Engineer: The target is human MKRN2 opposite strand protein (MKRN2OS): MHCAEAGKALIKFNHCEKYIYSFSVPQCCPLCQQDLGSRKLEDAPVSIANPFTNGHQEKCSFLLRPTQGTFLREYDGRSDLHVGITNTNGVVYNYSAHGVQRDGEGWEESISIPLLQPNMYGMMEQWDKYLEDFSTSGAWLPHRYEDNHHNCYSYALTFINCVLMAEGRQQLDKGEFTEKYVVPRTRLASKFITLYRAIREHGFYVTDCPQQQAQPPEGGGLC

The starting antibody Fv, numbered sequentially along each chain, is: VH: QVQLVQSGAEVKKPGATVKISCKVSGYTFTDYYMHWVQQAPGKGLEWMGNINPNTGYTKYDPKFQGRVTITADTSTDTAYMELSSLRSEDTAVYYCARGGTYEALEGDNAFDYWGQGTLVTVSS VL: DIVMTQSPDSLAVSLGERATINCKSSQSVLSSDNNKNHLAWYQQKPGQPPKLLIYWASTRESGVPDRFSGSGSGTDFTLTISSLQAEDVAVYYCQQYYDYYTFGQGTKLEQL

Here is the predicted structure of the unmutated complex.
């Protein structure tokens, strides 16, 4: 029985000169049917890092989620992503055509990018005030929402740039932030989704060396 | 070749002010943090503060806050450290040192290039 | 403030022998985002500025001999010189650059 569960661990182990991915070390090798329980594997199984986290447990972070559904079960790699910023209590501030929402739920399967980096001490103490003051400005009223230039992504990035300016750091345009911080994480997420779904459907997934790479979500809009 | 060349040794009286220069070459001055480090005779290294030469933004160690001023002149690729109200315990060698790039969400880096040092002697 | 404590304060090592210097931080200097330890090691000889040896705890700076290596993570770090050379007689400092910038008190390495 293969239940879809958020946060389920993946492992990789080597047998039959292949990389085999599964939720746990199986009793028998799925390729050759040899009993693995009475034999020591040549190499210890490697845990595959889960790129998704409960966003409500993340402080001072940029979050991504699918606009509809969840990453592991529903995301098709092409649909739009929604973004938000957590305060120090895991409340997700996000902007849509309904204005700024302060979500206590709905972000339990998110990609997280921490925004407080080394040498940004002291900002944590002011974060919630800055985020609230920013969010109550007239710039983020519902009727100002516009899909291309005044959306969830521009809201989040504008706030990030306010924090960076307060810390005496270079600001980021949309291209820079996306290429440096978002794309690497969505690429890893896409690969993980592919593995997870294959294992859920077939019990395991197999690759040759070098490992096949899952494609990052392409064409999916950020708001 | 990256070089950091500091101004020459100075002798000062208590209560005076010293201003040390650090002229750089071999890299883009405005792309990297510049740090200042104090080393009293026979003692270890102590960070004083830094500057982002592109924006002028500075941070200081609380020990020196209020007495140290770090500036940068991008037209001459020169950083300056000014220490006021000098005391005998400020007798030390002072170094400038290059840090990392200050890209938005990156931390700083270790100090990969150092000036030759400037001895400041404070005596009555 | 992150306090950096080195041990020993001094040591004497024969040429060709292994030297080990330890550094402890009062708080973790490991960034969870990139899994990098914001820790460096410097060598300083008399009358010279410090010279960067190791950054990110274990990455050797260009031009630094292979006998220098750094290890450790979080709060506990080690600089190892696998086979001491005469020119390695110096004072060694660890430094964190995670939250402000603080140096250890230094370790004087002497030839036995």
């Amino acid at each position: 029985m293969h239940c879809a569960e958020a946060g389920k661990a993946l492992i990789k182990f080597n047998h039959c000169e292949k990389y085999i991915y599964s939720f746990s070390v199986p009793q028998c090798c799925p390729l050759c049917q040899q009993d693995l329980g009475s034999r020591k594997l040549e190499d210890a199984p490697v845990s595959i890092a889960n790129p998704f986290t409960n966003g409500h447990q993340e402080k001072c972070s940029f979050l991504l989620r699918p606009t509809q559904g969840t990453f592991l079960r529903e995301y098709d790699g092409r649909s739009d992503l929604h973004v938000g910023i957590t305060n120090t209590n895991g409340v997700v501030y996000n902007y849509s055509a309904h204005g700024v929402q302060r979500d206590g739920e709905g972000w339990e399967e998110s990609i997280s990018i921490p925004l407080l980096q080394p040498n940004m001490y002291g900002m944590m103490e002011q974060w919630d005030k800055y985020l609230e003051d920013f969010s109550t400005s007239g710039a983020w009223l519902p009727h100002r929402y516009e899909d291309n230039h005044h959306n969830c992504y521009s809201y989040a990035l504008t706030f990030i740039n306010c924090v960076l300016m307060a810390e005496g750091r270079q600001q980021l345009d949309k291209g820079e932030f996306t290429e440096k911080y978002v794309v690497p994480r969505t690429r890893l997420a896409s690969k993980f989704i592919t593995l997870y779904r294959a294992i859920r459907e077939h019990g395991f997934y197999v690759t040759d060396c070098p490992q096949q790479q899952a494609q990052p979500p392409e064409g999916g809009g950020l708001c | 070749q990256v070089q950091l060349v500091q101004s020459g040794a100075e002798v000062k009286k208590p209560g005076a002010t010293v201003k040390i220069s650090c002229k750089v070459s071999g890299y883009t001055f405005t792309d990297y943090y510049m740090h200042w480090v104090q080393q009293a005779p026979g003692k270890g290294l102590e960070w004083m503060g830094n500057i982002n030469p592109n924006t002028g933004y500075t941070k200081y160690d609380p020990k020196f806050q209020g007495r140290v001023t770090i500036t940068a002149d991008t037209s001459t690729d020169t950083a300056y450290m000014e220490l006021s109200s000098l005391r005998s315990e400020d007798t030390a060698v002072y170094y400038c040192a290059r840090g990392g790039t200050y890209e938005a969400l990156e931390g700083d880096n270790a100090f990969d290039y150092w000036g030759q040092g400037t001895l400041v002697t404070v005596s009555s | 403030d992150i306090v950096m404590t080195q041990s020993p304060d001094s040591l004497a090592v024969s040429l060709g022998e292994r030297a080990t210097i330890n550094c402890k931080s009062s708080q973790s200097v490991l960034s969870s985002d990139n899994n990098k330890n914001h820790l460096a090691w410097y060598q300083q000889k008399p009358g010279q500025p410090p010279k960067l040896l190791i950054y990110w705890a274990s990455t050797r700076e260009s031009g630094v001999p292979d006998r220098f290596s750094g290890s450790g993570s979080g709060t506990d770090f080690t600089l190892t010189i696998s086979s001491l050379q005469a020119e390695d007689v110096a004072v060694y400092y660890c430094q964190q650059y995670y939250d402000y910038y603080t140096f250890g008190q230094g370790t004087k390495l002497e030839q036995l």

Analyst: All structures and binding effects here are computed predictions, not laboratory measurements.

Engineer: Is the binder worse after VH Glu106 to Lys?

Analyst: Yes, it is predicted to bind worse. This reverses a charge in CDR-H3, but neither version has a reliable placement on the target, so contacts cannot explain why. The start remains the incumbent, our best design so far.

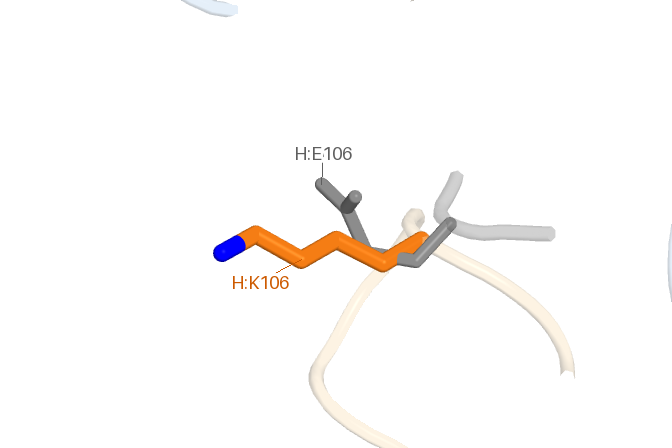
VH Glu106 (gray) to Lys (orange), with the old binder overlaid on the new pose and no target residue (otherwise blue) near enough to draw. Only one of the repeated predictions is pictured each time, with dashes for its possible hydrogen bonds; only those that persist from model to model count as bonds in the text.

Engineer: Does VL Ser31 to Tyr make it stick better?

Analyst: Yes, predicted binding improves, and this becomes the incumbent. A credible pose emerges, with Tyr31 in CDR-L1 lying against target Gln117 and Pro118 and hydrogen bonding to Gln117 and the Leu116 backbone. The ring probably gives this target loop a packing surface that serine cannot.

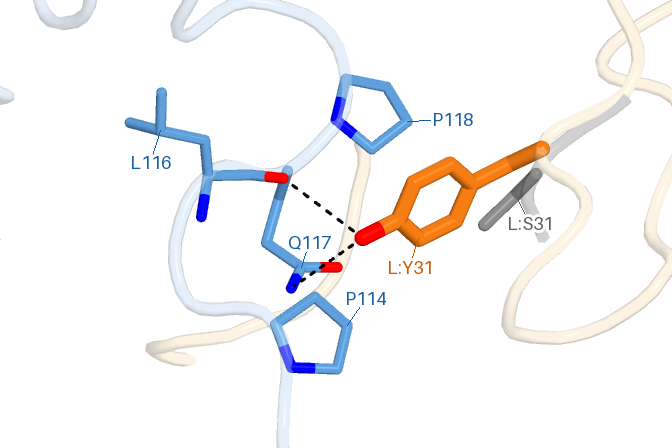
VL Ser31 to Tyr, with target Pro114, Leu116, Gln117 and Pro118.

Engineer: Following VH Leu105 to Trp and VL Tyr98 to Val, how does binding compare?

Analyst: It is modelled as far worse, so both are dropped. In the incumbent, VH Leu105 in CDR-H3 nestles among target Leu115, Gln117, Leu172, Phe177 and Tyr181. VL Tyr98 in CDR-L3 rests on target Pro118 and Tyr121, hydrogen bonding to Tyr121 and, backbone to backbone, Asn119. The variant has no dependable pose. Tryptophan may crowd its site or valine may leave a gap, but this trial cannot separate them.

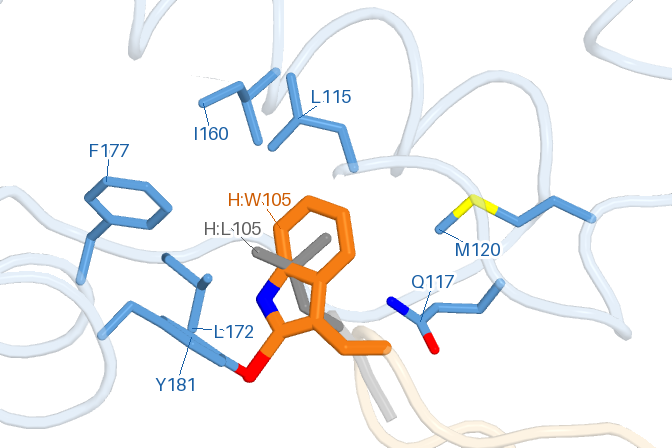
VH Leu105 to Trp, with target residues including Leu115, Leu172, Phe177 and Tyr181.

Engineer: Predict the consequence of VH Asn52 to Leu with VL Tyr101 to Met.

Analyst: Weaker engagement is expected, and the incumbent stays. VH Asn52 in CDR-H2 hydrogen bonds to the target Gly168 backbone, whereas leucine has no polar group and only grazes it. VL residue 101 in CDR-L3 just brushes target Asn119 either way. VL Tyr97 also loses its backbone hydrogen bond to that asparagine, and new contacts elsewhere apparently fail to compensate.

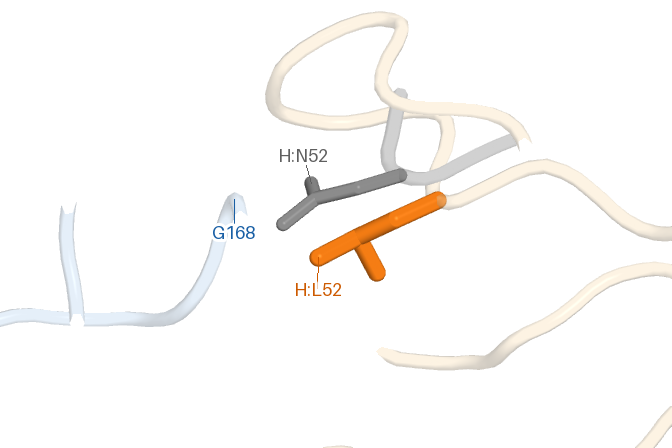
VH Asn52 to Leu, with target Gly168.

Engineer: Explain briefly how VL Tyr101 to Met alone changes binding.

Analyst: It leaves predicted binding about as is, and is not kept. Contact with target Asn119 stays marginal, while gains and losses elsewhere may cancel. That points to VH Asn52 to Leu as the likely cost in the previous trial.

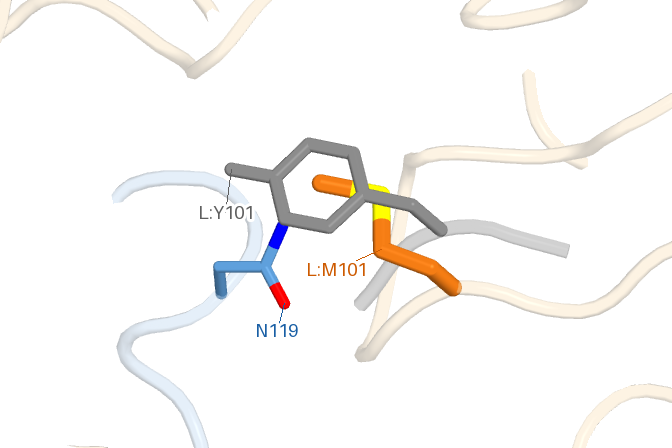
VL Tyr101 to Met, with target Asn119.

Engineer: A variant with VH Leu105 to Tyr and VL Tyr101 to Trp binds about as well as the incumbent. True or false?

Analyst: False; it is predicted to bind slightly better, and both mutations carry forward. VH Tyr105 keeps much of leucine's packing, reaches target Met120, Ile160 and Leu164, and hydrogen bonds to the Leu115 backbone. A ring with a polar tip plausibly suits a greasy patch with accessible backbone. VL Trp101 also makes fuller contact with target Asn119, so the credit cannot be assigned.

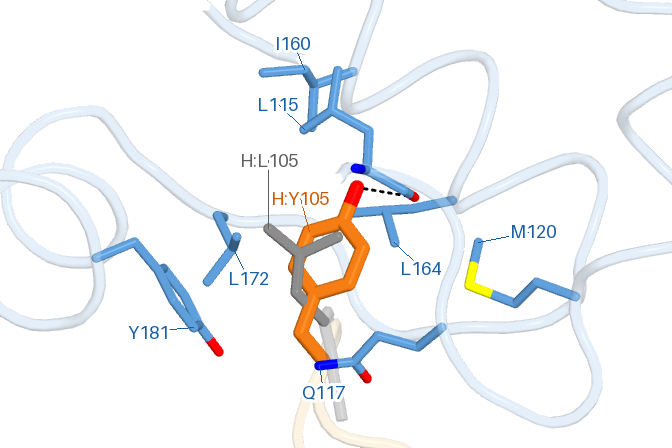
VH Leu105 to Tyr, with target residues including Leu115, Met120, Ile160 and Leu164.

Engineer: Is it a worse binder after VH Asp108 to Ser and VL Trp101 to Tyr?

Analyst: Yes, far worse in the prediction, and neither is retained. Beforehand, VL Trp101 leans on target Asn119, while VH Asp108 in CDR-H3 has no consistent target contact. Afterwards the binder cannot be placed reliably. An earlier incumbent tolerates VL Tyr101, so the aspartate may matter indirectly, though the contacts do not explain so large a drop.

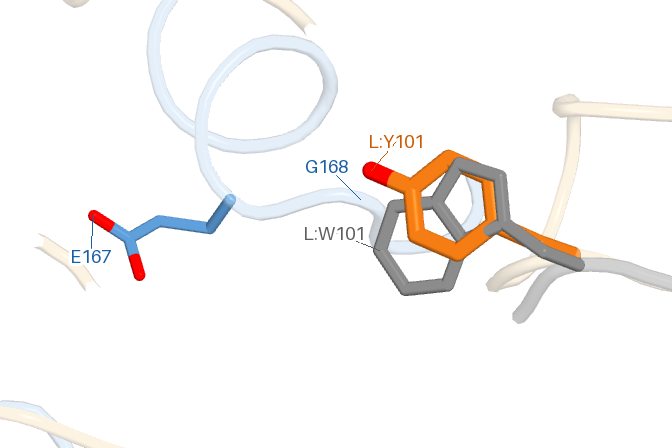
VL Trp101 to Tyr, with the old binder overlaid on the new pose and target Glu167 and Gly168 drawn.

Engineer: Do VH Tyr57 to Ser and VH Glu106 to Leu improve its grip?

Analyst: No, computed binding is far worse, and the incumbent stands. Tyr57 in CDR-H2 covers target Glu167 and Gly168, while VH Glu106 only skims target Gln117 and Tyr181. The variant's pose is uncertain. Losing the ring, or replacing a charge with a greasy side chain, could be responsible.

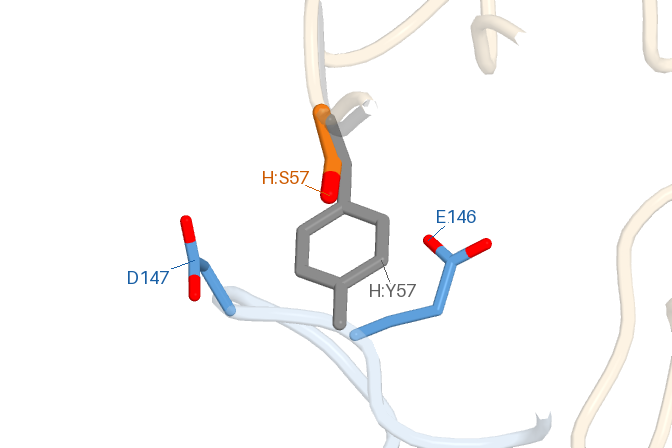
VH Tyr57 to Ser, with the old binder overlaid on the new pose and target Glu146 and Asp147 drawn.

Engineer: Following VL Asp99 to Ser and VL Trp101 to Tyr, how does it compare with the incumbent?

Analyst: It is predicted to bind far worse and is set aside. Both CDR-L3 residues meet target Asn119, the aspartate only faintly, and no convincing pose survives their replacement. Removing tryptophan again accompanies a large loss, but the aspartate might help shape the loop, so the cause stays open.

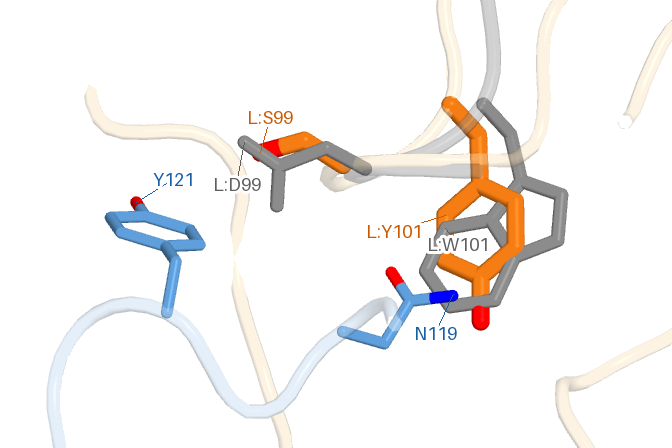
VL Asp99 to Ser and Trp101 to Tyr, with target Asn119 and Tyr121.

Engineer: What do you predict for VL Tyr31 to Val?

Analyst: Much weaker engagement is expected, so tyrosine stays. Its ring lies against target Gln117 and Pro118, and with valine the model finds no trustworthy pose. Serine and valine both fare worse, suggesting that this position needs reach and a broad face, beyond a hydroxyl or hydrophobicity alone.

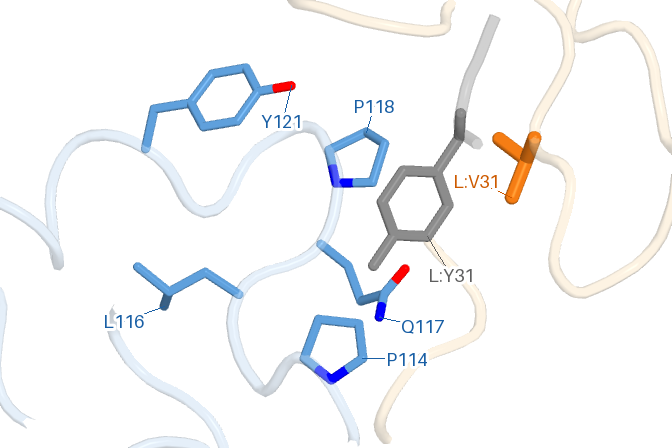
VL Tyr31 to Val, with target residues including Leu116, Gln117 and Pro118.

Engineer: How do VH Ala104 to Trp and VL His38 to Tyr change binding?

Analyst: They boost predicted binding greatly, and both join the incumbent. VH Ala104 in CDR-H3 touches target Leu164 and Leu172. Tryptophan keeps those, adds Leu115, Gln117, Phe177 and Tyr181, and hydrogen bonds to the Leu115 backbone. VH Tyr105 gives up its contacts with target Leu115 and Met120, so the indole seems to take over that hydrophobic patch. VL residue 38 in CDR-L1 meets target Pro118 before and after. The contacts suggest tryptophan contributes more, but neither mutation is tested alone.

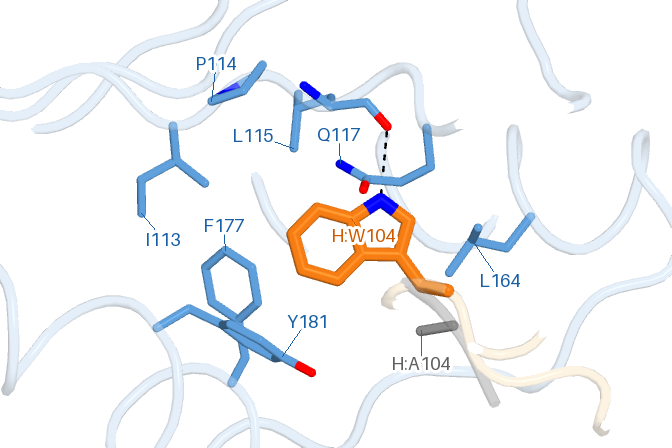
VH Ala104 to Trp, with target residues including Leu115, Leu164, Phe177 and Tyr181.

Engineer: The VH Tyr57 to Trp variant and the incumbent bind about equally. True or false?

Analyst: True, as modelled, so tyrosine remains. Both rings cover target Glu167 and Gly168. Tryptophan adds a hydrogen bond to the target Ala166 backbone without clear benefit, perhaps because it merely replaces a bond to water.

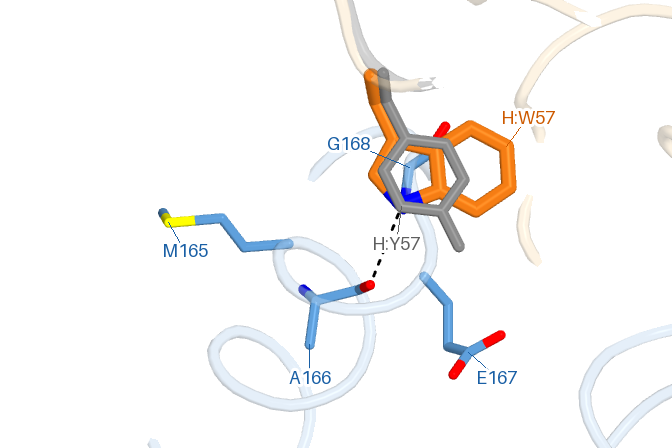
VH Tyr57 to Trp, with target Met165, Ala166, Glu167 and Gly168.

Engineer: Is binding worse after VH Asp108 to His and VL Asp99 to Ser?

Analyst: Yes, it is predicted to be far worse, and both are discarded. In this incumbent, VH Asp108 forms a salt bridge with target Arg169 and a hydrogen bond to Asn119, which VL Asp99 scarcely reaches. The variant has no settled pose. Histidine would probably forfeit the charge pairing, but VL Asp99 to Ser features in an earlier large loss too, so either could matter.

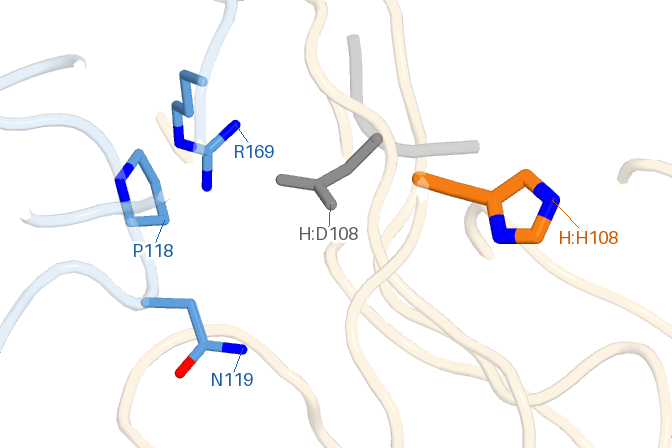
VH Asp108 to His, with target Pro118, Asn119 and Arg169.

Engineer: Does it stick better with VH Trp104 to Ser and VL Tyr100 to Ser?

Analyst: No, modelled binding is far worse, and the incumbent holds. The variant cannot be positioned with confidence. Serine is presumably too small and polar to replace VH Trp104 in the hydrophobic patch. VL Tyr100 in CDR-L3 bonds to target Asn119 through its backbone, but its ring might support the loop, so neither mutation takes sole blame.

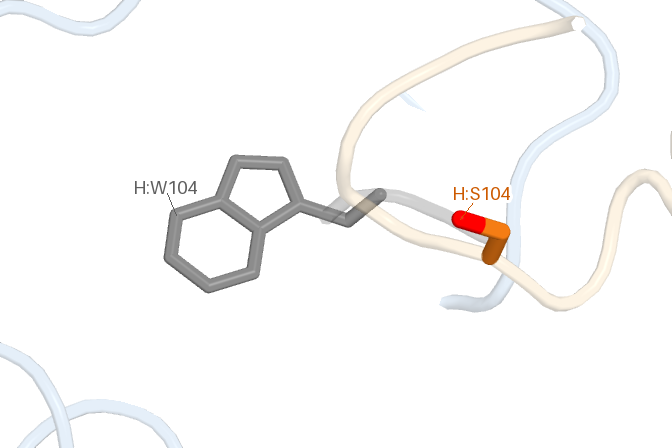
VH Trp104 to Ser, with the old binder overlaid on the new pose and no target residue near enough to draw.

Engineer: Which design ranks best overall?

Analyst: The one carrying VH Trp104 and Tyr105 with VL Tyr31, Tyr38 and Trp101, predicted to bind far better than the start: VH: QVQLVQSGAEVKKPGATVKISCKVSGYTFTDYYMHWVQQAPGKGLEWMGNINPNTGYTKYDPKFQGRVTITADTSTDTAYMELSSLRSEDTAVYYCARGGTYEWYEGDNAFDYWGQGTLVTVSS VL: DIVMTQSPDSLAVSLGERATINCKSSQSVLYSDNNKNYLAWYQQKPGQPPKLLIYWASTRESGVPDRFSGSGSGTDFTLTISSLQAEDVAVYYCQQYYDYWTFGQGTKLEQL

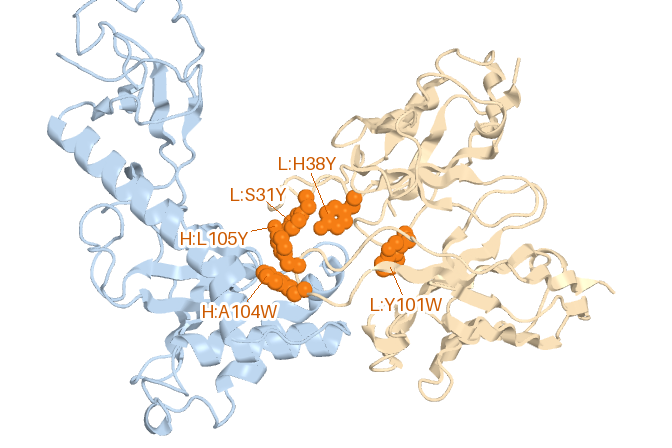
The final complex, with the target pale blue, the binder pale orange and side chains that differ from the start as orange spheres.

Engineer: What does this target want from a binder?

Analyst: The predictions favor a large aromatic at VH 104 against target Leu115, Leu164, Leu172, Phe177 and Tyr181, with VH Tyr105 alongside. Along the target stretch from Gln117 to Tyr121, they favor tyrosines at VL 31, 38 and 98, tryptophan at VL 101, and CDR-L3 backbone hydrogen bonds to target Asn119. Of these, VL Tyr31 has the most direct support. Around target Glu167 to Arg169, they favor a hydrogen bond donor at VH 52, tyrosine or tryptophan at VH 57, and a negative charge at VH 108.

They argue against small residues at VL 31, lysine at VH 106 and probably leucine at VH 52. Paired mutations also caution, less specifically, against shrinking the interface aromatics, placing tryptophan at VH 105, or removing acidic loop residues just because they make little contact.